The binder covered a patch of a DinB-like domain-containing protein from Chloroflexota where helices and loops meet. The helices offered several nonpolar side chains, while the loops added exposed backbone, a proline and a methionine, with charged residues nearby.

Target: MDWQELISGAYGSIGRNLERALEGLKKEDLGWQPHPESNSIGWLVWHLTRVQDALISGVMGQEQLWLKDGWHKKFGRPAQAGDAGVGHKPEEVAAFKSPGAATLLGYNRAVLERSQRFFPTLSSKDLDRTANLPMFDPPPTNGRVLLMVLDDNIQHVGQVAYIRGQRQGRGWMPH

Starting binder, a 64-residue minibinder: MTREELDHFFRSTLKIVKAYGTKEEAREFERAFRRWRRDPSDENALEALALAAEIRRKYGSFYA

The predicted pose of the binder on its target:
Amino acid sequence: MDWQELISGAYGSIGRNLERALEGLKKEDLGWQPHPESNSIGWLVWHLTRVQDALISGVMGQEQLWLKDGWHKKFGRPAQAGDAGVGHKPEEVAAFKSPGAATLLGYNRAVLERSQRFFPTLSSKDLDRTANLPMFDPPPTNGRVLLMVLDDNIQHVGQVAYIRGQRQGRGWMPH
Amino acid sequence: MTREELDHFFRSTLKIVKAYGTKEEAREFERAFRRWRRDPSDENALEALALAAEIRRKYGSFYA
Repeated sequence: MDWQELISGAYGSIGRNLERALEGLKKEDLGWQPHPESNSIGWLVWHLTRVQDALISGVMGQEQLWLKDGWHKKFGRPAQAGDAGVGHKPEEVAAFKSPGAATLLGYNRAVLERSQRFFPTLSSKDLDRTANLPMFDPPPTNGRVLLMVLDDNIQHVGQVAYIRGQRQGRGWMPH
Repeated sequence: MTREELDHFFRSTLKIVKAYGTKEEAREFERAFRRWRRDPSDENALEALALAAEIRRKYGSFYA
């Protein structure tokens, strides 16, 4: 197994765990917050997908799928490259109007599939090059960005699973 | 912070808001940054810094 297969497998695991965690959820489940200052499932799935889209797009040097493919329209949100929930206050999380699970997962699948088509094109030297991501100063390496996305997404999928357990009990987990 | 450090910080902030912010946010910040460059008073620096802090809160952190 080379590192391209390893990283692709890790990203694929995030996608599979997310699909499992959203199976059977309705819109009211997606907006539920266990505490007024907690994230909701819908917000978390939107945020983690936006992070992958934005950061991997920067590594690729390409436009985010959020804009290019009009996903912002399906979410009822502005055509804005920076609209990703970063730094959202509790009231901004509470105001987030989640689309249904099919839209959340459709966007996540599109972003994941693009990332997985991209990873085999990277060399080890590409990992050491700096990413074109203006939100960072100094800019990180491409390899660091891949790890930052993985870290963010794993943590947030874990939060999704935990919130679902708080709402529905542990028995939702198939195994 | 020195004037050179502030100028670097504001130029970096301008890149962030142009890439990720709204046109209104970018125009407002660029206006405050230009005002400070022409007249680097404490008042003008503080105005630009307040706008920069909000831009960086919204667009400048990967982990939030």

The structures were computed, and every change in binding described here was a prediction rather than a measurement.

At the start, the binder's first helix laid I16, A19 and Y20 against the target's P134–M135 loop, with Y20 also reaching target Q80–G82 and H8 hydrogen-bonding to target D137. From the third helix, R57 engaged target G87, K89 and E92, and Y59 met target Q80 and G82. In the tail, F62 rested on target V51 and L55, and Y63 on target M148, D151 and D152. Each mutant was compared with the reference, the best design up to that point.

G21T/G60M reduced predicted binding. The two binder loop glycines had only grazed target Q80 and M135, respectively, and the mutant could not be placed reliably. Glycine permits backbone angles that other residues resist, so either swap may have strained a turn.

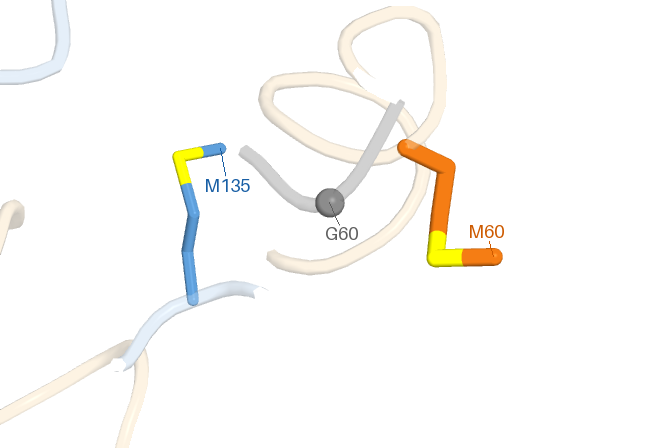
G60M near target M135, with the old side chain in gray, the new one in orange and target residues in blue. The close-ups each come from a single predicted structure, whose polar contacts are dashed; the discussion ignores those that don't recur across predictions.

Y20F was inferior by the score. Binder Y20 had lain against target A81, G82, P134 and M135, with hydrogen bonds involving the backbone at Q80 and G82. Removing its hydroxyl left the binding mode uncertain, which those contacts did not readily explain.

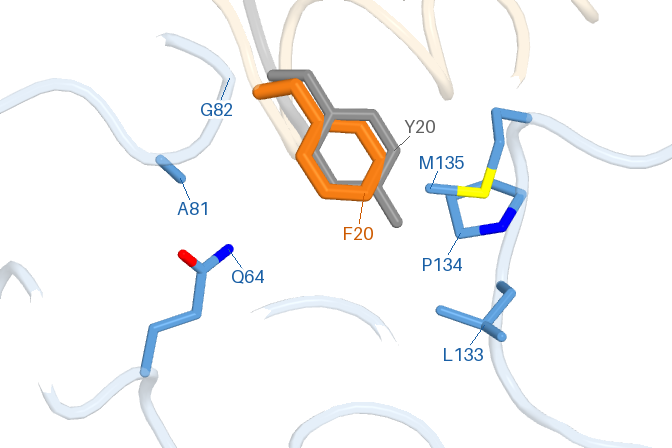
Y20F among target Q64, A81, G82, L133, P134 and M135.

F62W improved predicted binding and became the reference. Phenylalanine had touched target V51 and L55, whereas tryptophan reached A54, L55, G82, A84, V86 and M135. The larger ring probably filled this mostly nonpolar space better, outweighing the lost contact between binder A19 and target P134.

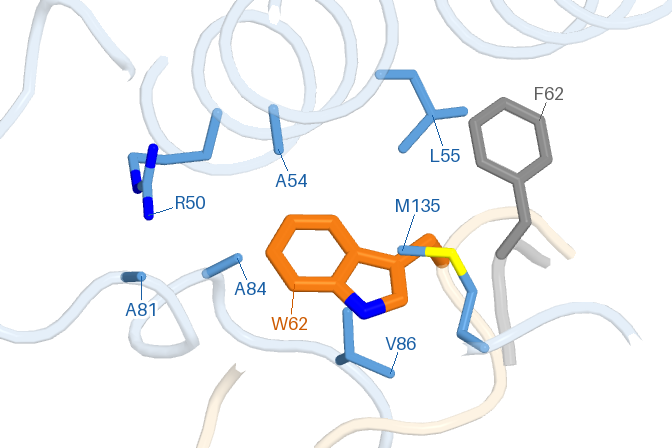
F62W with target A54, L55, A84, V86 and M135.

With I16L/E25N/A64D, predicted binding was essentially unchanged, and the reference stood. Leucine kept target M135 and added P134, while N25 and D64 found no lasting partners. Binder Y20 and Y59 lost their hydrogen bonds to target Q80, so gains and losses may have cancelled.

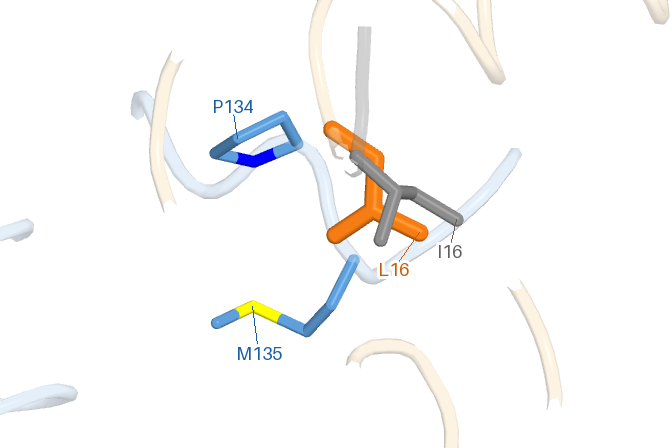
I16L beside target P134 and M135.

R57Y was expected to hurt greatly. The binder's arginine had hydrogen-bonded to the backbone of target G87, leaned on K89 despite their shared charge, and formed a salt bridge with E92. Tyrosine has neither its positive charge nor its flexible reach, a likely reason that no dependable complex emerged.

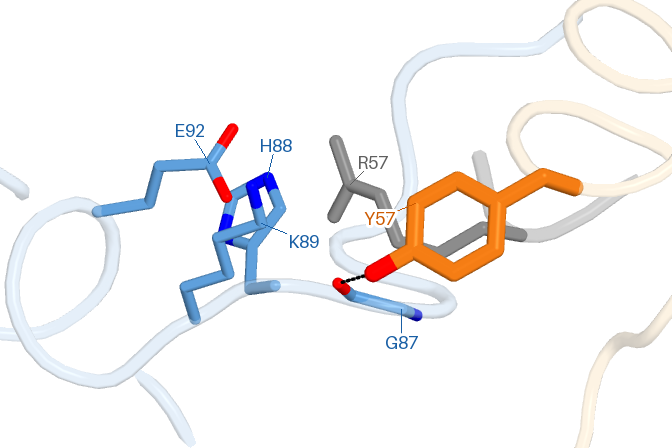
R57Y near target G87, H88, K89 and E92.

For H8R/S61W/W62L, predicted binding was reduced, and the binder's placement was in doubt. The swaps replaced the histidine bonded to target D137, added bulk near target V86 and shrank the broadly packed tryptophan. The smaller residue at 62 was a plausible cause, but the effects could not be separated.

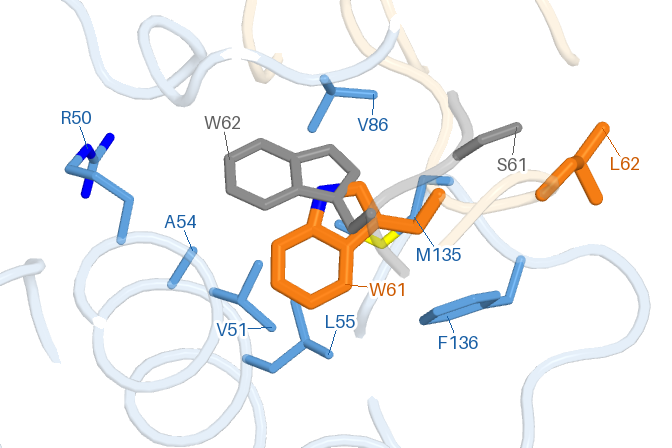
W62L and S61W laid onto the earlier design's pose, with target V51, A54, L55, V86 and M135.

G21R was far inferior by the score. Binder G21 had merely brushed target Q80, yet arginine there left no trustworthy arrangement. Together with the mutant containing G21T, this suggested that the loop after the first helix needed glycine's flexibility or small size.

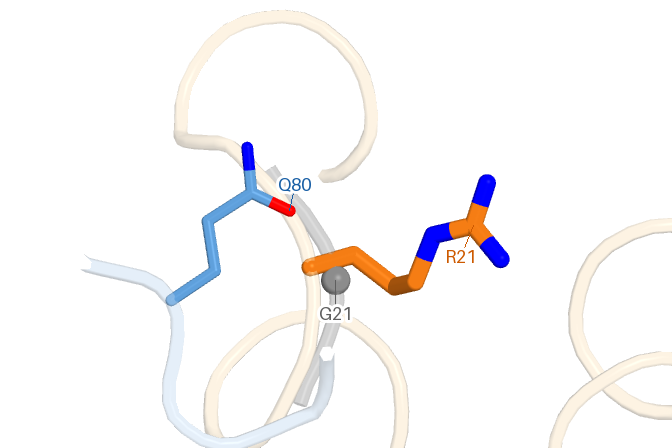
G21R beside target Q80.

K15H/R57Q/S61D sharply reduced predicted binding and gave no reliable docking. Binder K15 and S61 had been marginal neighbors of target P134 and V86. Suspicion therefore fell on glutamine, shorter than arginine and uncharged, although the other swaps could have contributed.

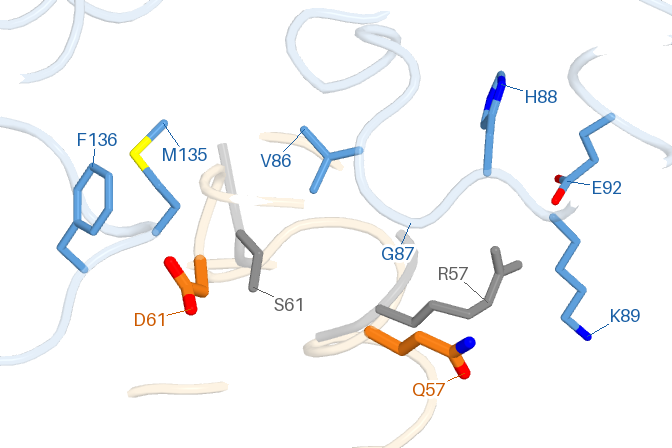
R57Q and S61D with target V86, G87, K89, E92 and M135.

Y20F/Y63V was expected to help greatly and became the reference. F20 kept all of tyrosine's contacts, including the hydrogen bonds, which needed no ring hydroxyl. V63 retained target M148 and D152 and added F136, perhaps because a compact, branched side chain sat better there. Since Y20F alone had hurt in the starting design, the gain could have come from valine or from the combination with W62 now present.

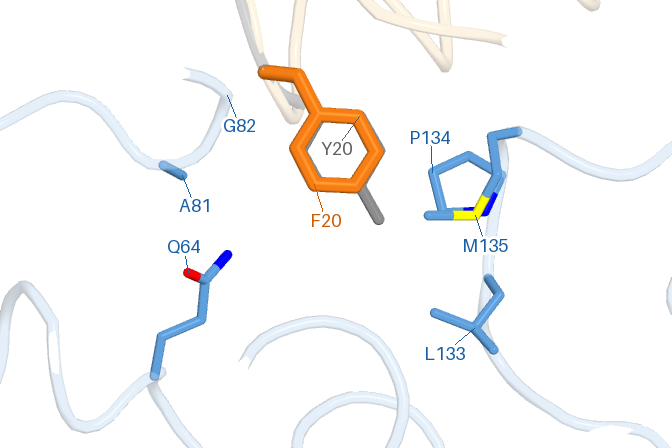
Y20F in the double mutant, with target A81, G82, P134 and M135.

Predicted binding was much reduced by K58L/G60N. Binder K58 had skimmed target G82 and V86, and G60 had skimmed V86 and M135, but the mutant had no well-defined position. Both mutants lacking G60 thus fared poorly, hinting at a role in shaping the tail, though neither isolated it.

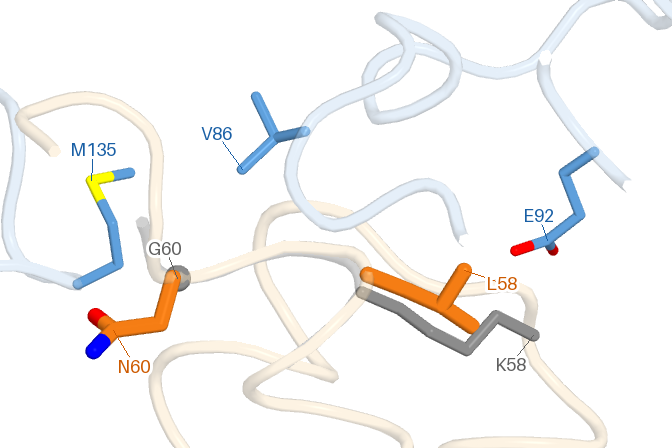
G60N and K58L near target V86, E92 and M135.

F20Y/S61N/V63Y was inferior by the score. Y20 made the same contacts as phenylalanine, N61 stayed at the fringe of target V86, and binder A19 regained target P134. Y63, however, lacked valine's contact with target F136, consistent with that contact being useful.

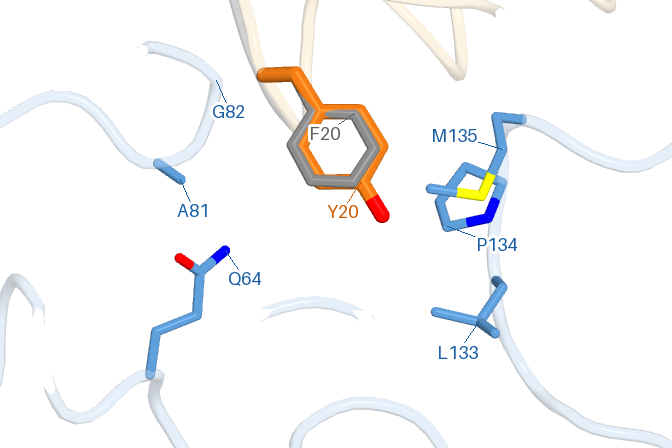
F20Y among target A81, G82, P134 and M135.

K15E/T22N was expected to hurt. Before and after, binder positions 15 and 22 made only glancing contact with target P134 and Q80, so the contacts offered no explanation. Reversing a charge on the binder's face toward the acidic target D137 region was one untested possibility.

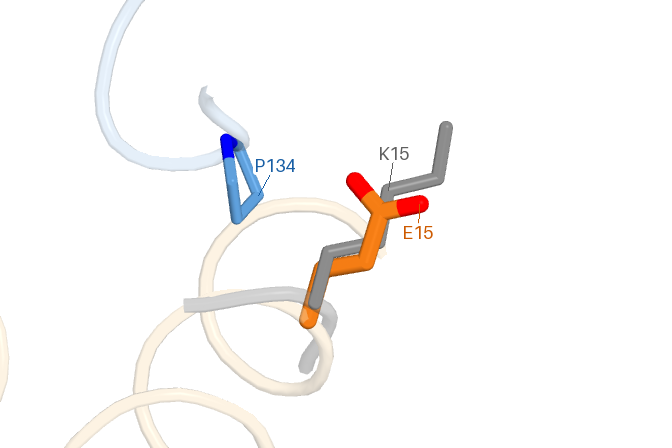
K15E beside target P134.

Y59N greatly reduced predicted binding. The binder's tyrosine had hydrogen-bonded to target Q80 while resting on G82, and without it the complex could not be modelled with confidence. Asparagine can also form hydrogen bonds, but probably lacked the reach and flat surface for this double role.

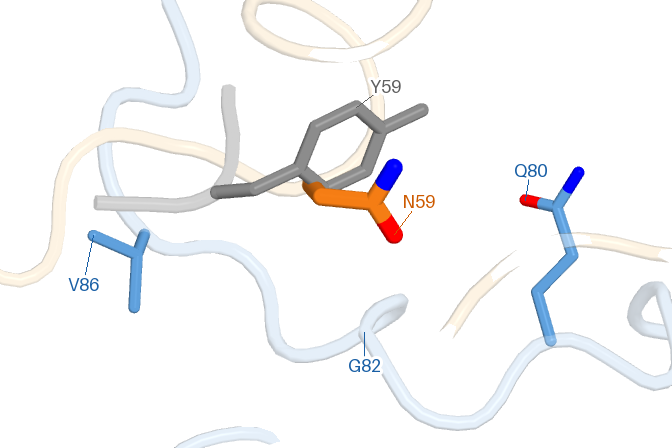
Y59N with target Q80, G82 and V86.

I16L/S61N/A64S was superior by the score and became the reference. L16 still lay on target M135, N61 remained peripheral to V86, and S64 came lightly against D152. Binder R57 even lost its packing on target K89 and its salt bridge with E92. The contacts did not account for the gain, and no single swap could be credited.

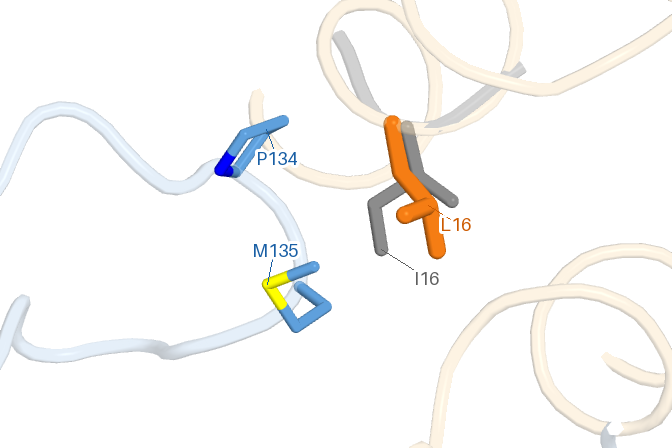
I16L in the triple mutant, next to target P134 and M135.

D39N left predicted binding about the same and was not kept. Neither side chain at this binder loop position had steady contact with the target, so the charge probably mattered little.

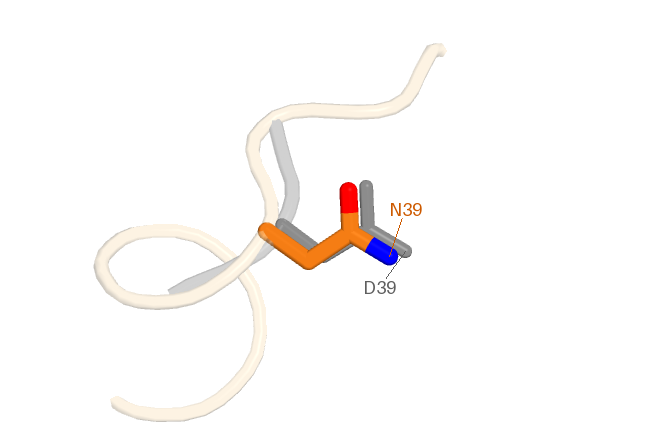
D39N, with no target residue close enough to be drawn.

L16F/F20Y/R57Q was far inferior by the score. F16 added target P134, and Y20 recovered a backbone hydrogen bond to target Q80 that the reference had by then lost. But Q57 gave up the hydrogen bond to target G87, binder H8 separated from target D137, and V63 left target M148. Those losses apparently outweighed the gains, and once more a mutant without R57 fared badly.

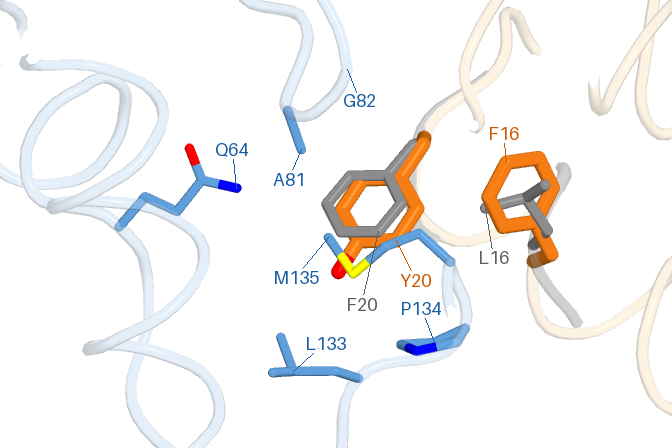
F20Y and L16F with target A81, G82, P134 and M135.

For R37L, predicted binding was effectively unchanged, and the reference stayed. This position in the binder's second helix had no persistent target partner as either arginine or leucine.

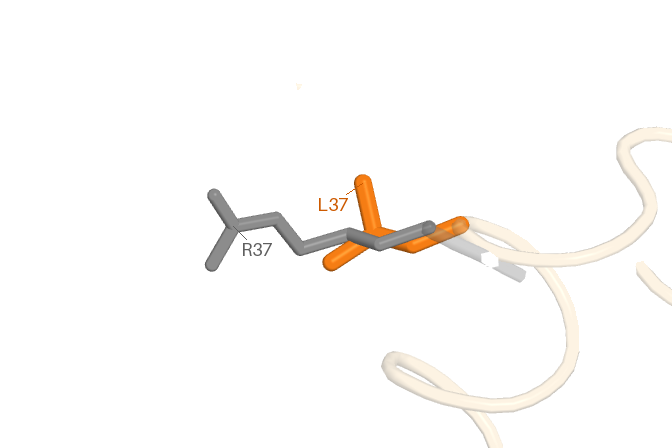
R37L, with no target residue near enough to be shown.

The best design overall carried I16L/Y20F/S61N/F62W/Y63V/A64S. Its predicted binding was greatly improved over the start, and its interface was modelled with confidence.

Final binder: MTREELDHFFRSTLKLVKAFGTKEEAREFERAFRRWRRDPSDENALEALALAAEIRRKYGNWVS

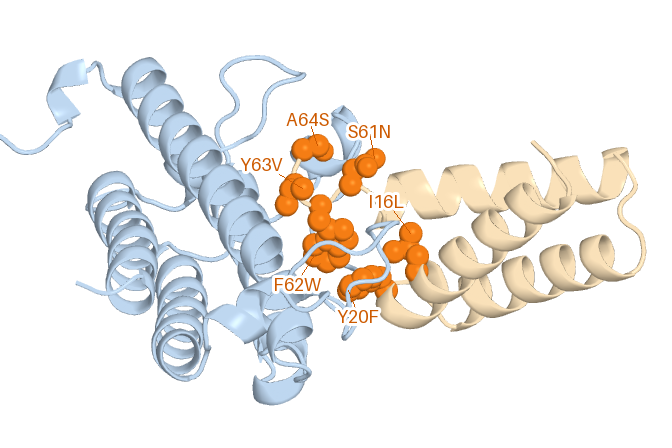
The whole final complex, with the target in pale blue, the binder in pale orange and side chains that differ from the start as orange spheres.

The predictions favored a nonpolar center to the interface. Binder position 62 did best with tryptophan, spanning the target's V51, A54 and L55 and the loops bearing V86 and M135. The best combination also placed a compact valine at 63 against target F136 and M148, an aromatic ring at 20 between target G82 and P134, and an aliphatic side chain at 16 on target M135.

Around that center, the predictions favored long polar side chains: R57 reaching the backbone of target G87, apparently more important than its salt bridge, and Y59 reaching target Q80. H8 paired with target D137, though it was never tested alone. The swaps to avoid were those replacing R57, Y59 or G21 and, on less direct evidence, those removing G60 or shrinking W62. Swaps at binder positions 37 and 39, away from the target, offered no predicted benefit.